The target is an acetyltransferase-like isoleucine patch superfamily enzyme from Tenacibaculum skagerrakense.

Target sequence: MKKLINLFVHFMHATIYRSKIKLSSKNKISLSTKLYDSKIGKYNYFGPNVIMNNVIIGNYCSIAPNVIVGGMEHDYKKMSTSTILYKDQIRHTTIIEDDVWIGANAIIKMGVKIGKGAVVGASSVVLKDVPPHSIVVGSPAKVVKKRFDNPELINKHNSIDFSLSPGEINDFLSE

Starting nanobody (VHH) binder, numbered sequentially along the chain: EVQLVESGGGVVQPGGSLRLSCVASRIDEDSWRYAWYRQTPGNQRDWLATIILLDVTNYADSVKGRFTVSRDNAKNTVYLQMNSLRPEDTALYYCRDSENGYWGQGTLVTVSS

Predicted structure:
Amino acid sequence: MKKLINLFVHFMHATIYRSKIKLSSKNKISLSTKLYDSKIGKYNYFGPNVIMNNVIIGNYCSIAPNVIVGGMEHDYKKMSTSTILYKDQIRHTTIIEDDVWIGANAIIKMGVKIGKGAVVGASSVVLKDVPPHSIVVGSPAKVVKKRFDNPELINKHNSIDFSLSPGEINDFLSE
Amino acid sequence: EVQLVESGGGVVQPGGSLRLSCVASRIDEDSWRYAWYRQTPGNQRDWLATIILLDVTNYADSVKGRFTVSRDNAKNTVYLQMNSLRPEDTALYYCRDSENGYWGQGTLVTVSS
């Protein structure tokens, strides 16, 4: 039953939500989560009530509940921010690379790039790019540390091919 | 089916430059990222650089500042410009369609005096 529900959720995202997602991609997507106009990789986890608009997300990411990524901005320099009066909206693609963890209730501004292996703390407001392997927290979010202190671990992590299946990645790590 | 063909490898002296090319046999409109890797005998492939869409790039620390990845969609080609080459850059260089998981056959780069 859960396998059929997950397949249905992938199908809904590929059709109604207009996202590019393969039915074989083995993502885990909660029913309440809506990924609009996005390109979605493999082996990602999306908790409840996640909303994404115009996002490219890679593989093996963990997105906690109530995360909002992207979204169109209104031009506040116009005489009105109402879309009834001005339909021109600013759109920039947001990029989330592989192995990213985004904590619950975080907000990611459109056009931000979140680098491979980065961590976004819960309730953070991310307004600028997040470097790879960085941990950011706060509103506005700032880098507070890196995941790895050792440059050799950073190089090893960068060498992981997250397009592979879990078994293939485990084989690489066992060498 | 997509085939990736690397070219531009060869023998060059330390401090020299080479430009590698990777030609895809057809455009895959779902492919949004390509990467370059290299491999020495007895070792796993090392990631060097990634290009996302047309111009979002990331580099391994070992090549940052020396290597530049770029993409020309009209030619279905991804490039790796390698400058200030060192003997430790000697390797078989691979292009990868990271979205779809395809590898090229590789092109050999030898840096020796």
């Amino acid at each position: 039953m859960k396998k059929l529900i997950n397949l249905f959720v992938h199908f809904m995202h590929a059709t109604i939500y207009r996202s590019k997602i393969k039915l074989s991609s083995k993502n885990k997507i909660s029913l309440s989560t809506k990924l609009y106009d996005s390109k979605i990789g493999k082996y990602n986890y999306f908790g409840p009530n996640v909303i994404m608009n115009n996002v490219i997300i890679g593989n093996y990411c963990s997105i906690a509940p109530n995360v909002i990524v992207g979204g169109m901005e209104h031009d506040y320099k116009k005489m009105s921010t109402s879309t009834i009066l001005y339909k021109d909206q600013i759109r920039h693609t947001t990029i989330i690379e592989d192995d990213v963890w985004i904590g619950a209730n975080a907000i990611i501004k459109m056009g931000v790039k979140i680098g491979k292996g980065a961590v976004v703390g819960a309730s953070s407001v991310v307004l600028k790019d997040v470097p790879p392997h960085s941990i950011v927290v706060g509103s506005p979010a700032k880098v507070v540390k890196k995941r790895f202190d050792n440059p050799e671990l950073i190089n090893k992590h960068n060498s992981i091919d997250f397009s592979l299946s879990p078994g293939e990645i485990n084989d690489f790590l066992s060498e | 089916e997509v085939q990736l063909v690397e070219s531009g490898g060869g023998v060059v002296q330390p401090g020299g430059s080479l430009r590698l090319s990777c030609v895809a046999s057809r455009i895959d409109e779902d492919s949004w990222r390509y990467a370059w890797y290299r491999q020495t005998p007895g070792n796993q492939r090392d990631w060097l650089a990634t290009i996302i869409l047309l111009d979002v790039t990331n580099y391994a620390d070992s090549v940052k500042g020396r290597f530049t990845v770029s993409r020309d969609n009209a030619k279905n080609t991804v490039y790796l410009q390698m400058n200030s080459l060192r003997p430790e850059d000697t390797a078989l260089y691979y292009c990868r369609d990271s979205e779809n998981g395809y590898w090229g056959q590789g092109t050999l780069v030898t840096v020796s005096s």

All structures and binding effects here are computed rather than measured.

## Variant 1: N58Y

Would N58Y make the binder a stronger or a weaker candidate?

Prediction: Stronger, it seems. The starting design has no reliable placement on the target, but this variant does. In CDR2, Y58 hydrogen-bonds to target E97 and rests against K116, P132 and N158, so its larger surface may help settle the binder. This becomes the template.

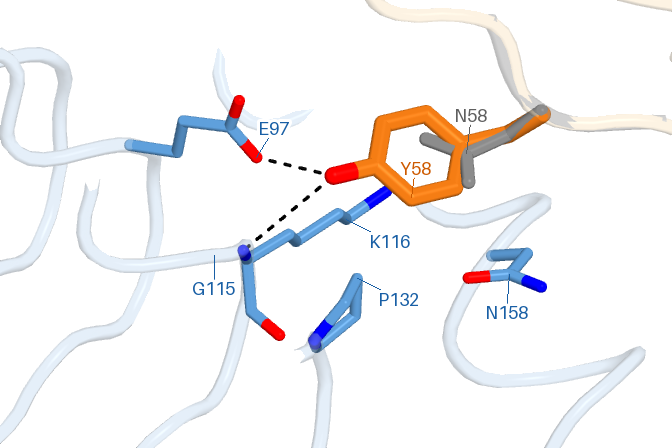
N58Y near target E97, K116, P132 and N158, with the old binder laid onto the new pose (old side chain gray, new orange, target residues blue). Dashes in these pictures mark polar contacts in a single prediction; the text follows the consensus of the predictions, so the two can differ.

## Variant 2: R33E and Y58R

Do R33E and Y58R together help or harm binding?

Prediction: They harm it greatly, leaving no dependable pose. In CDR1, R33 forms a salt bridge with target D98, which glutamate would probably repel. Y58R also puts a positive charge near target K116. Either mutation could be responsible.

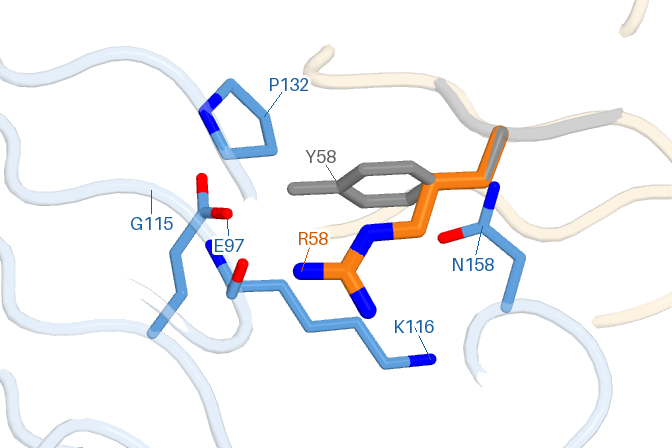
Y58R laid onto the template's pose, near target E97 and K116.

## Variant 3: S98F

Is binding lower or higher after S98F?

Prediction: Much lower. The binder's S98, in CDR3, makes a backbone hydrogen bond with target S163. Phenylalanine leaves the binder without a settled position, perhaps because the ring cannot fit where serine does.

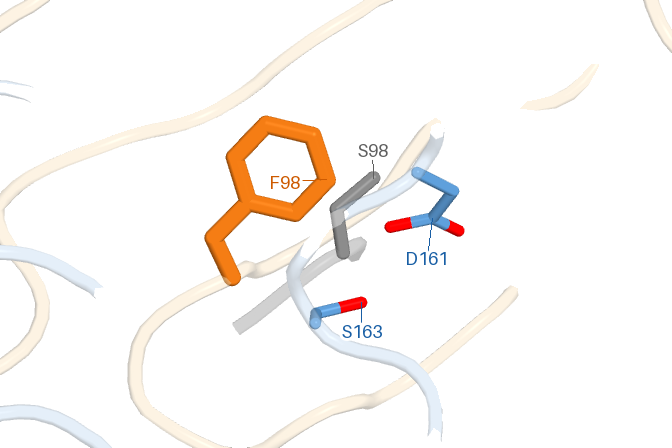
S98F beside target D161 and S163.

## Variant 4: G101D

What happens to binding if I introduce G101D?

Prediction: Binding increases greatly. In CDR3, G101 has no consistent partner, whereas D101 forms a salt bridge with target K42. The pose shifts, bringing binder W32 against target K20, I40 and G41. Binder W47 and Y58 leave target N158, and binder D55 loses its bridge to target K113. Both the charge pairing and the repositioning may contribute. G101D joins the template.

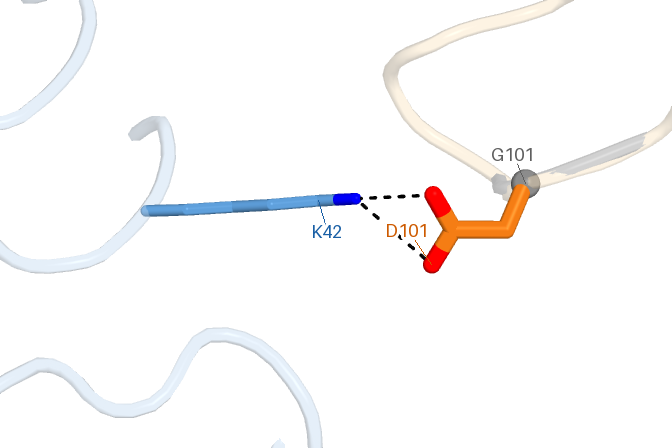
G101D near target K42, with the old binder laid onto the new pose.

## Variant 5: D28L and D30A

What's the verdict on D28L with D30A?

Prediction: Unfavourable, with much weaker binding. In CDR1, D28 grazes target K20 and D30 lies against it, but neither replacement holds a contact. Binder W32 also loses target K20 and I56. Removing two negative charges near a lysine may loosen the loop, though the mutations' effects cannot be separated.

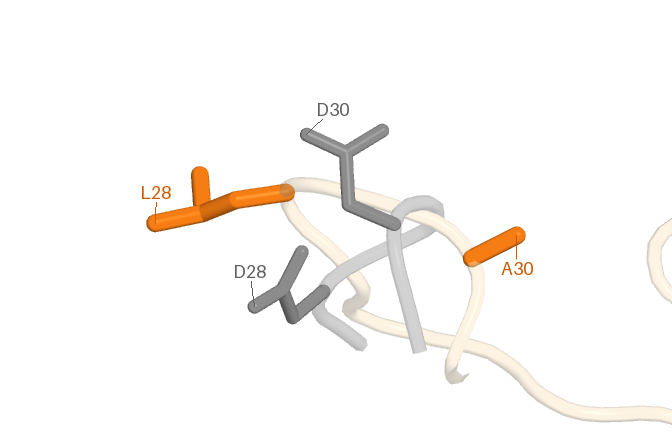
D28L and D30A, with the old binder laid onto the new pose and no target residue close enough to draw.

## Variant 6: D28S and L53G

Would D28S with L53G give a stronger or a weaker candidate?

Prediction: Stronger, it seems. S28 gives up a marginal contact with target K20, and G53 in CDR2 only brushes target I56, where leucine rested. Binder D30 trades packing against target K20 for a backbone hydrogen bond, while binder W32 leaves that lysine. Binder N100 meets target K22. Smaller residues may let the loops settle differently, but neither mutation earns the credit alone. Both enter the template.

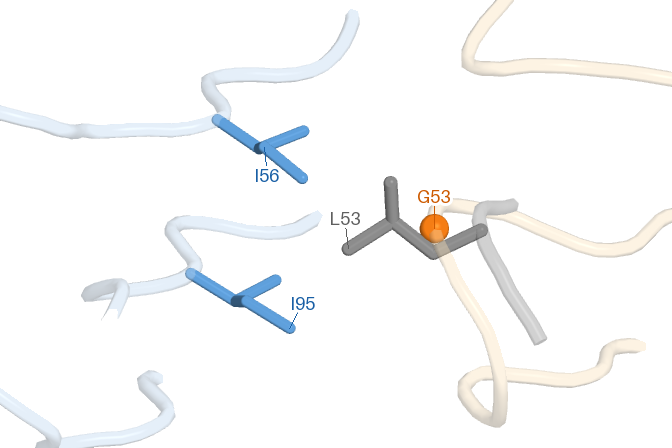
L53G beside target I56 and I95.

## Variant 7: I52E

Does I52E help or harm binding?

Prediction: It harms binding severely, and no reliable pose remains. I52 in CDR2 lightly touches target I56 and D98. A carboxylate probably sits poorly between a hydrophobic side chain and another acid.

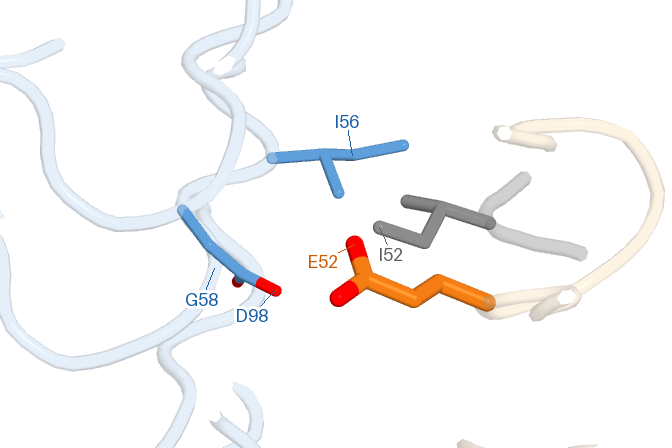
I52E near target I56, G58 and D98.

## Variant 8: S31T

Is binding lower or higher after S31T?

Prediction: Lower. S31 in CDR1 just reaches target K20, while T31 keeps no regular contact. Binder D30 loses its hydrogen bond to target K20 and binder N100 leaves target K22, although binder D61 gains target N155. The added methyl group may disturb the loop.

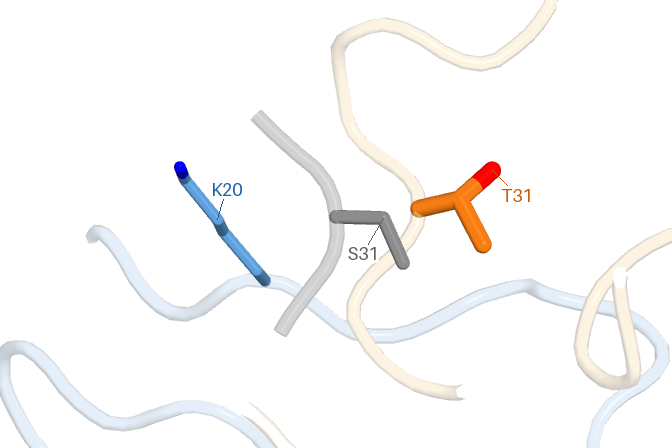
S31T beside target K20.

## Variant 9: D101Y

What happens to binding if I introduce D101Y?

Prediction: Binding decreases sharply, with no settled pose. Tyrosine cannot reproduce aspartate's salt bridge to target K42. Lost charge, added bulk or both may be the cause.

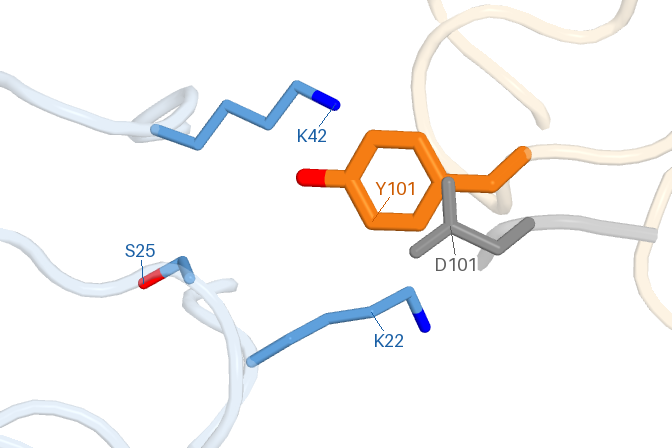
D101Y near target K22, S25 and K42.

## Variant 10: Y58G and D101Y

What's the verdict on Y58G with D101Y?

Prediction: Very unfavourable, again without a dependable pose. Glycine removes the side chain of a residue that hydrogen-bonds to target E97 and the D98 backbone and lies against both residues and K116. Since D101Y is already very damaging alone, the effect of Y58G remains unknown.

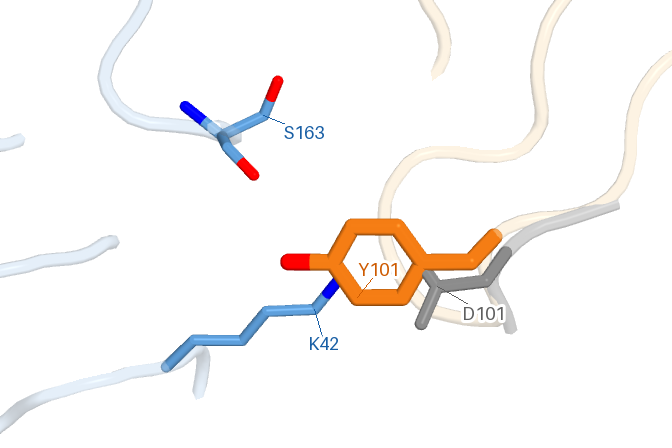
D101Y laid onto the template's pose, near target K42 and S163.

## Variant 11: Y58N

Would Y58N make a stronger or a weaker candidate?

Prediction: Stronger, it seems. The restored asparagine keeps a hydrogen bond to target E97 but sheds tyrosine's other contacts. Framework D61 gains packing against target N155 and a backbone hydrogen bond to S159. Binder S98 and D101 lose their bonds to target K42, and binder N100 its packing against target K22.

These exchanges do not clearly explain the gain. Tyrosine helps in variant 1, so the preference here apparently depends on the surrounding mutations. This becomes the template.

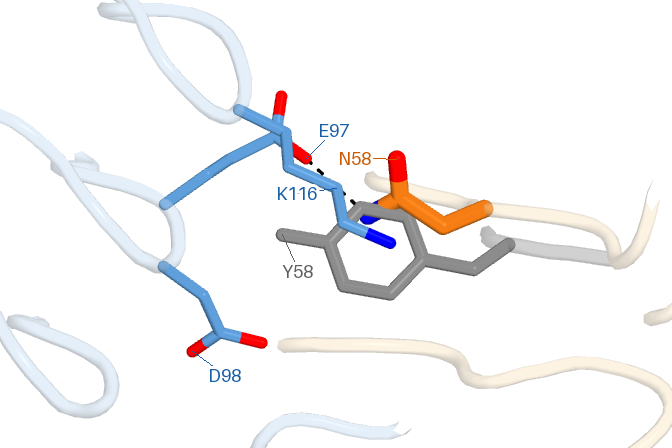
Y58N beside target E97, D98 and K116.

## Variant 12: V56I

Does V56I help or harm binding?

Prediction: It harms binding. Both side chains at this CDR2 position lie against target I95, E97 and K113, and binder D101 even regains its bridge to target K42. The contacts do not explain the decline.

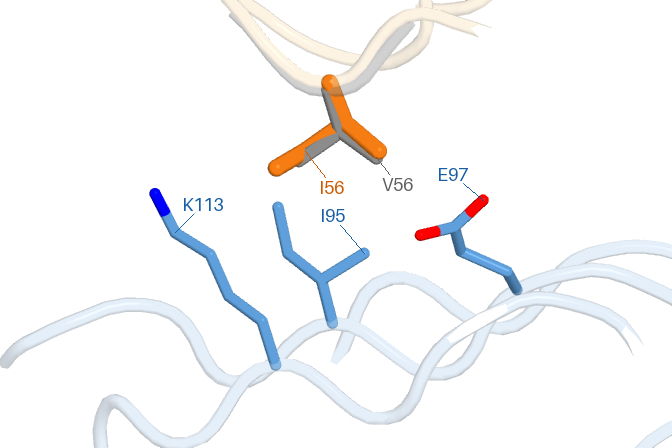
V56I against target I95, E97 and K113.

## Variant 13: R96L

Is binding lower or higher after R96L?

Prediction: Much lower. R96 in CDR3 hydrogen-bonds to target S163 despite the nearby positive charge of target K42. Leucine holds no contact, and framework Y37 also loses its bond to S163. Binder R33 picks up S163 and binder D101 bridges to K42, but the original polar network appears to matter more.

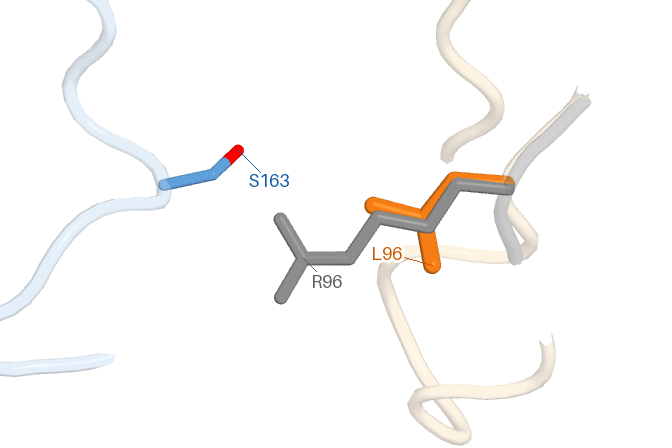
R96L beside target S163.

## Variant 14: D30T and W32Y

What happens to binding if I introduce D30T and W32Y?

Prediction: Binding decreases greatly, and the binder has no reliable placement. In the template's CDR1, D30 makes a backbone hydrogen bond to target K20, and W32 covers target K39, I40, G41 and I56. Tyrosine's smaller ring may cover that patch poorly, although D30T could also contribute.

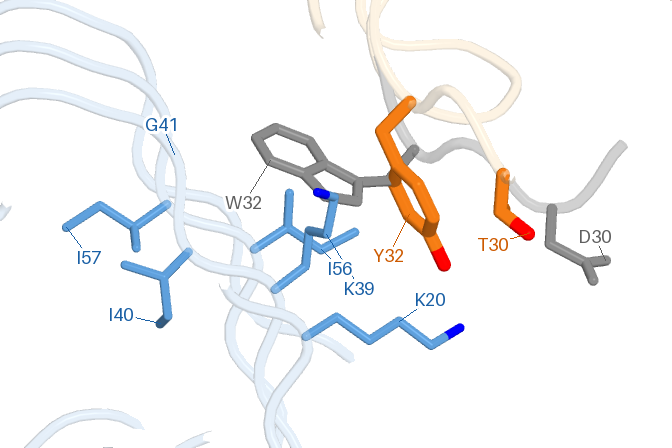
D30T and W32Y near target K20, K39, I40, G41 and I56.

## Variant 15: D30N

What's the verdict on D30N?

Prediction: Neutral, with binding essentially unchanged. The backbone hydrogen bond to target K20 fades to a light touch, while binder D101 regains its bridge to target K42. The charge at position 30 seems dispensable here, or the changes offset each other. The template keeps D30.

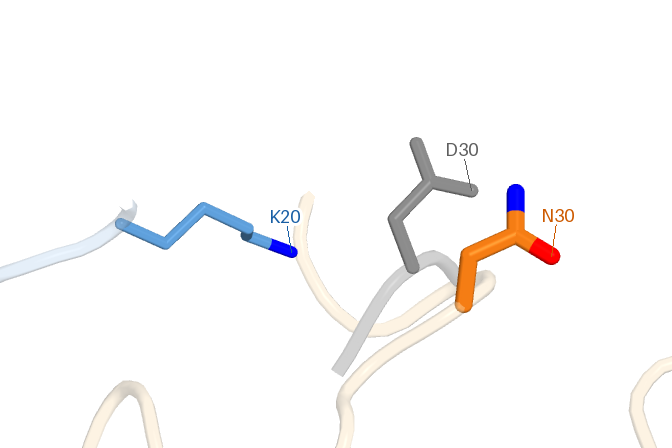
D30N beside target K20.

## The resulting design

Variant 11 is the best overall, with far better predicted binding than the start. It carries D28S, L53G and G101D, with position 58 back to asparagine.

Final sequence: EVQLVESGGGVVQPGGSLRLSCVASRISEDSWRYAWYRQTPGNQRDWLATIIGLDVTNYADSVKGRFTVSRDNAKNTVYLQMNSLRPEDTALYYCRDSENDYWGQGTLVTVSS

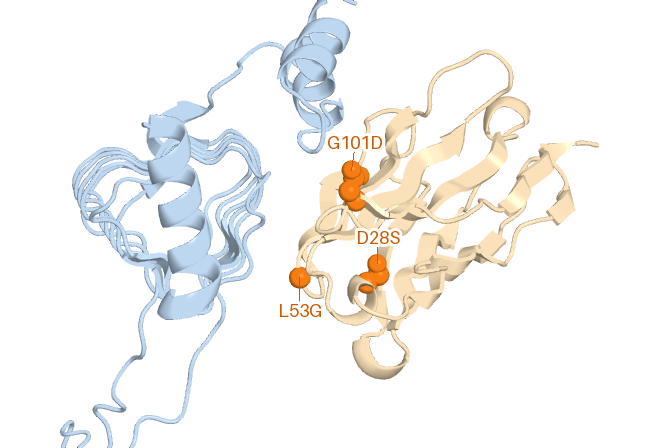
The final complex, with the target pale blue, the binder pale orange and side chains that differ from the start as orange spheres.

## What this target wants

The predictions favor complementary charges and hydrogen bonds around a few packed side chains. Binder R33 pairs with target D98, and binder E99 with target K20. Binder Y37 and R96 both hydrogen-bond to target S163, while binder D30, N58 and N100 bond to target K20, E97 and K22, respectively. Packing comes from the binder's broad W32 ring, compact V56, and framework W47 and D61. The roles of Y37, W47, D61, E99 and N100 rest on modelled contacts alone.

Aspartate is preferred to glycine or tyrosine at binder position 101, although its salt bridge is absent from the final model. Small residues at 28 and 53 are favored as a pair, and the choice between asparagine and tyrosine at 58 appears to depend on context.

In the binder, the predictions argue against aromatic bulk at 98 or 101, glutamate at 52, leucine at 96, and even one added carbon at 31 or 56. They also disfavor the pairs R33E with Y58R, D28L with D30A, and D30T with W32Y.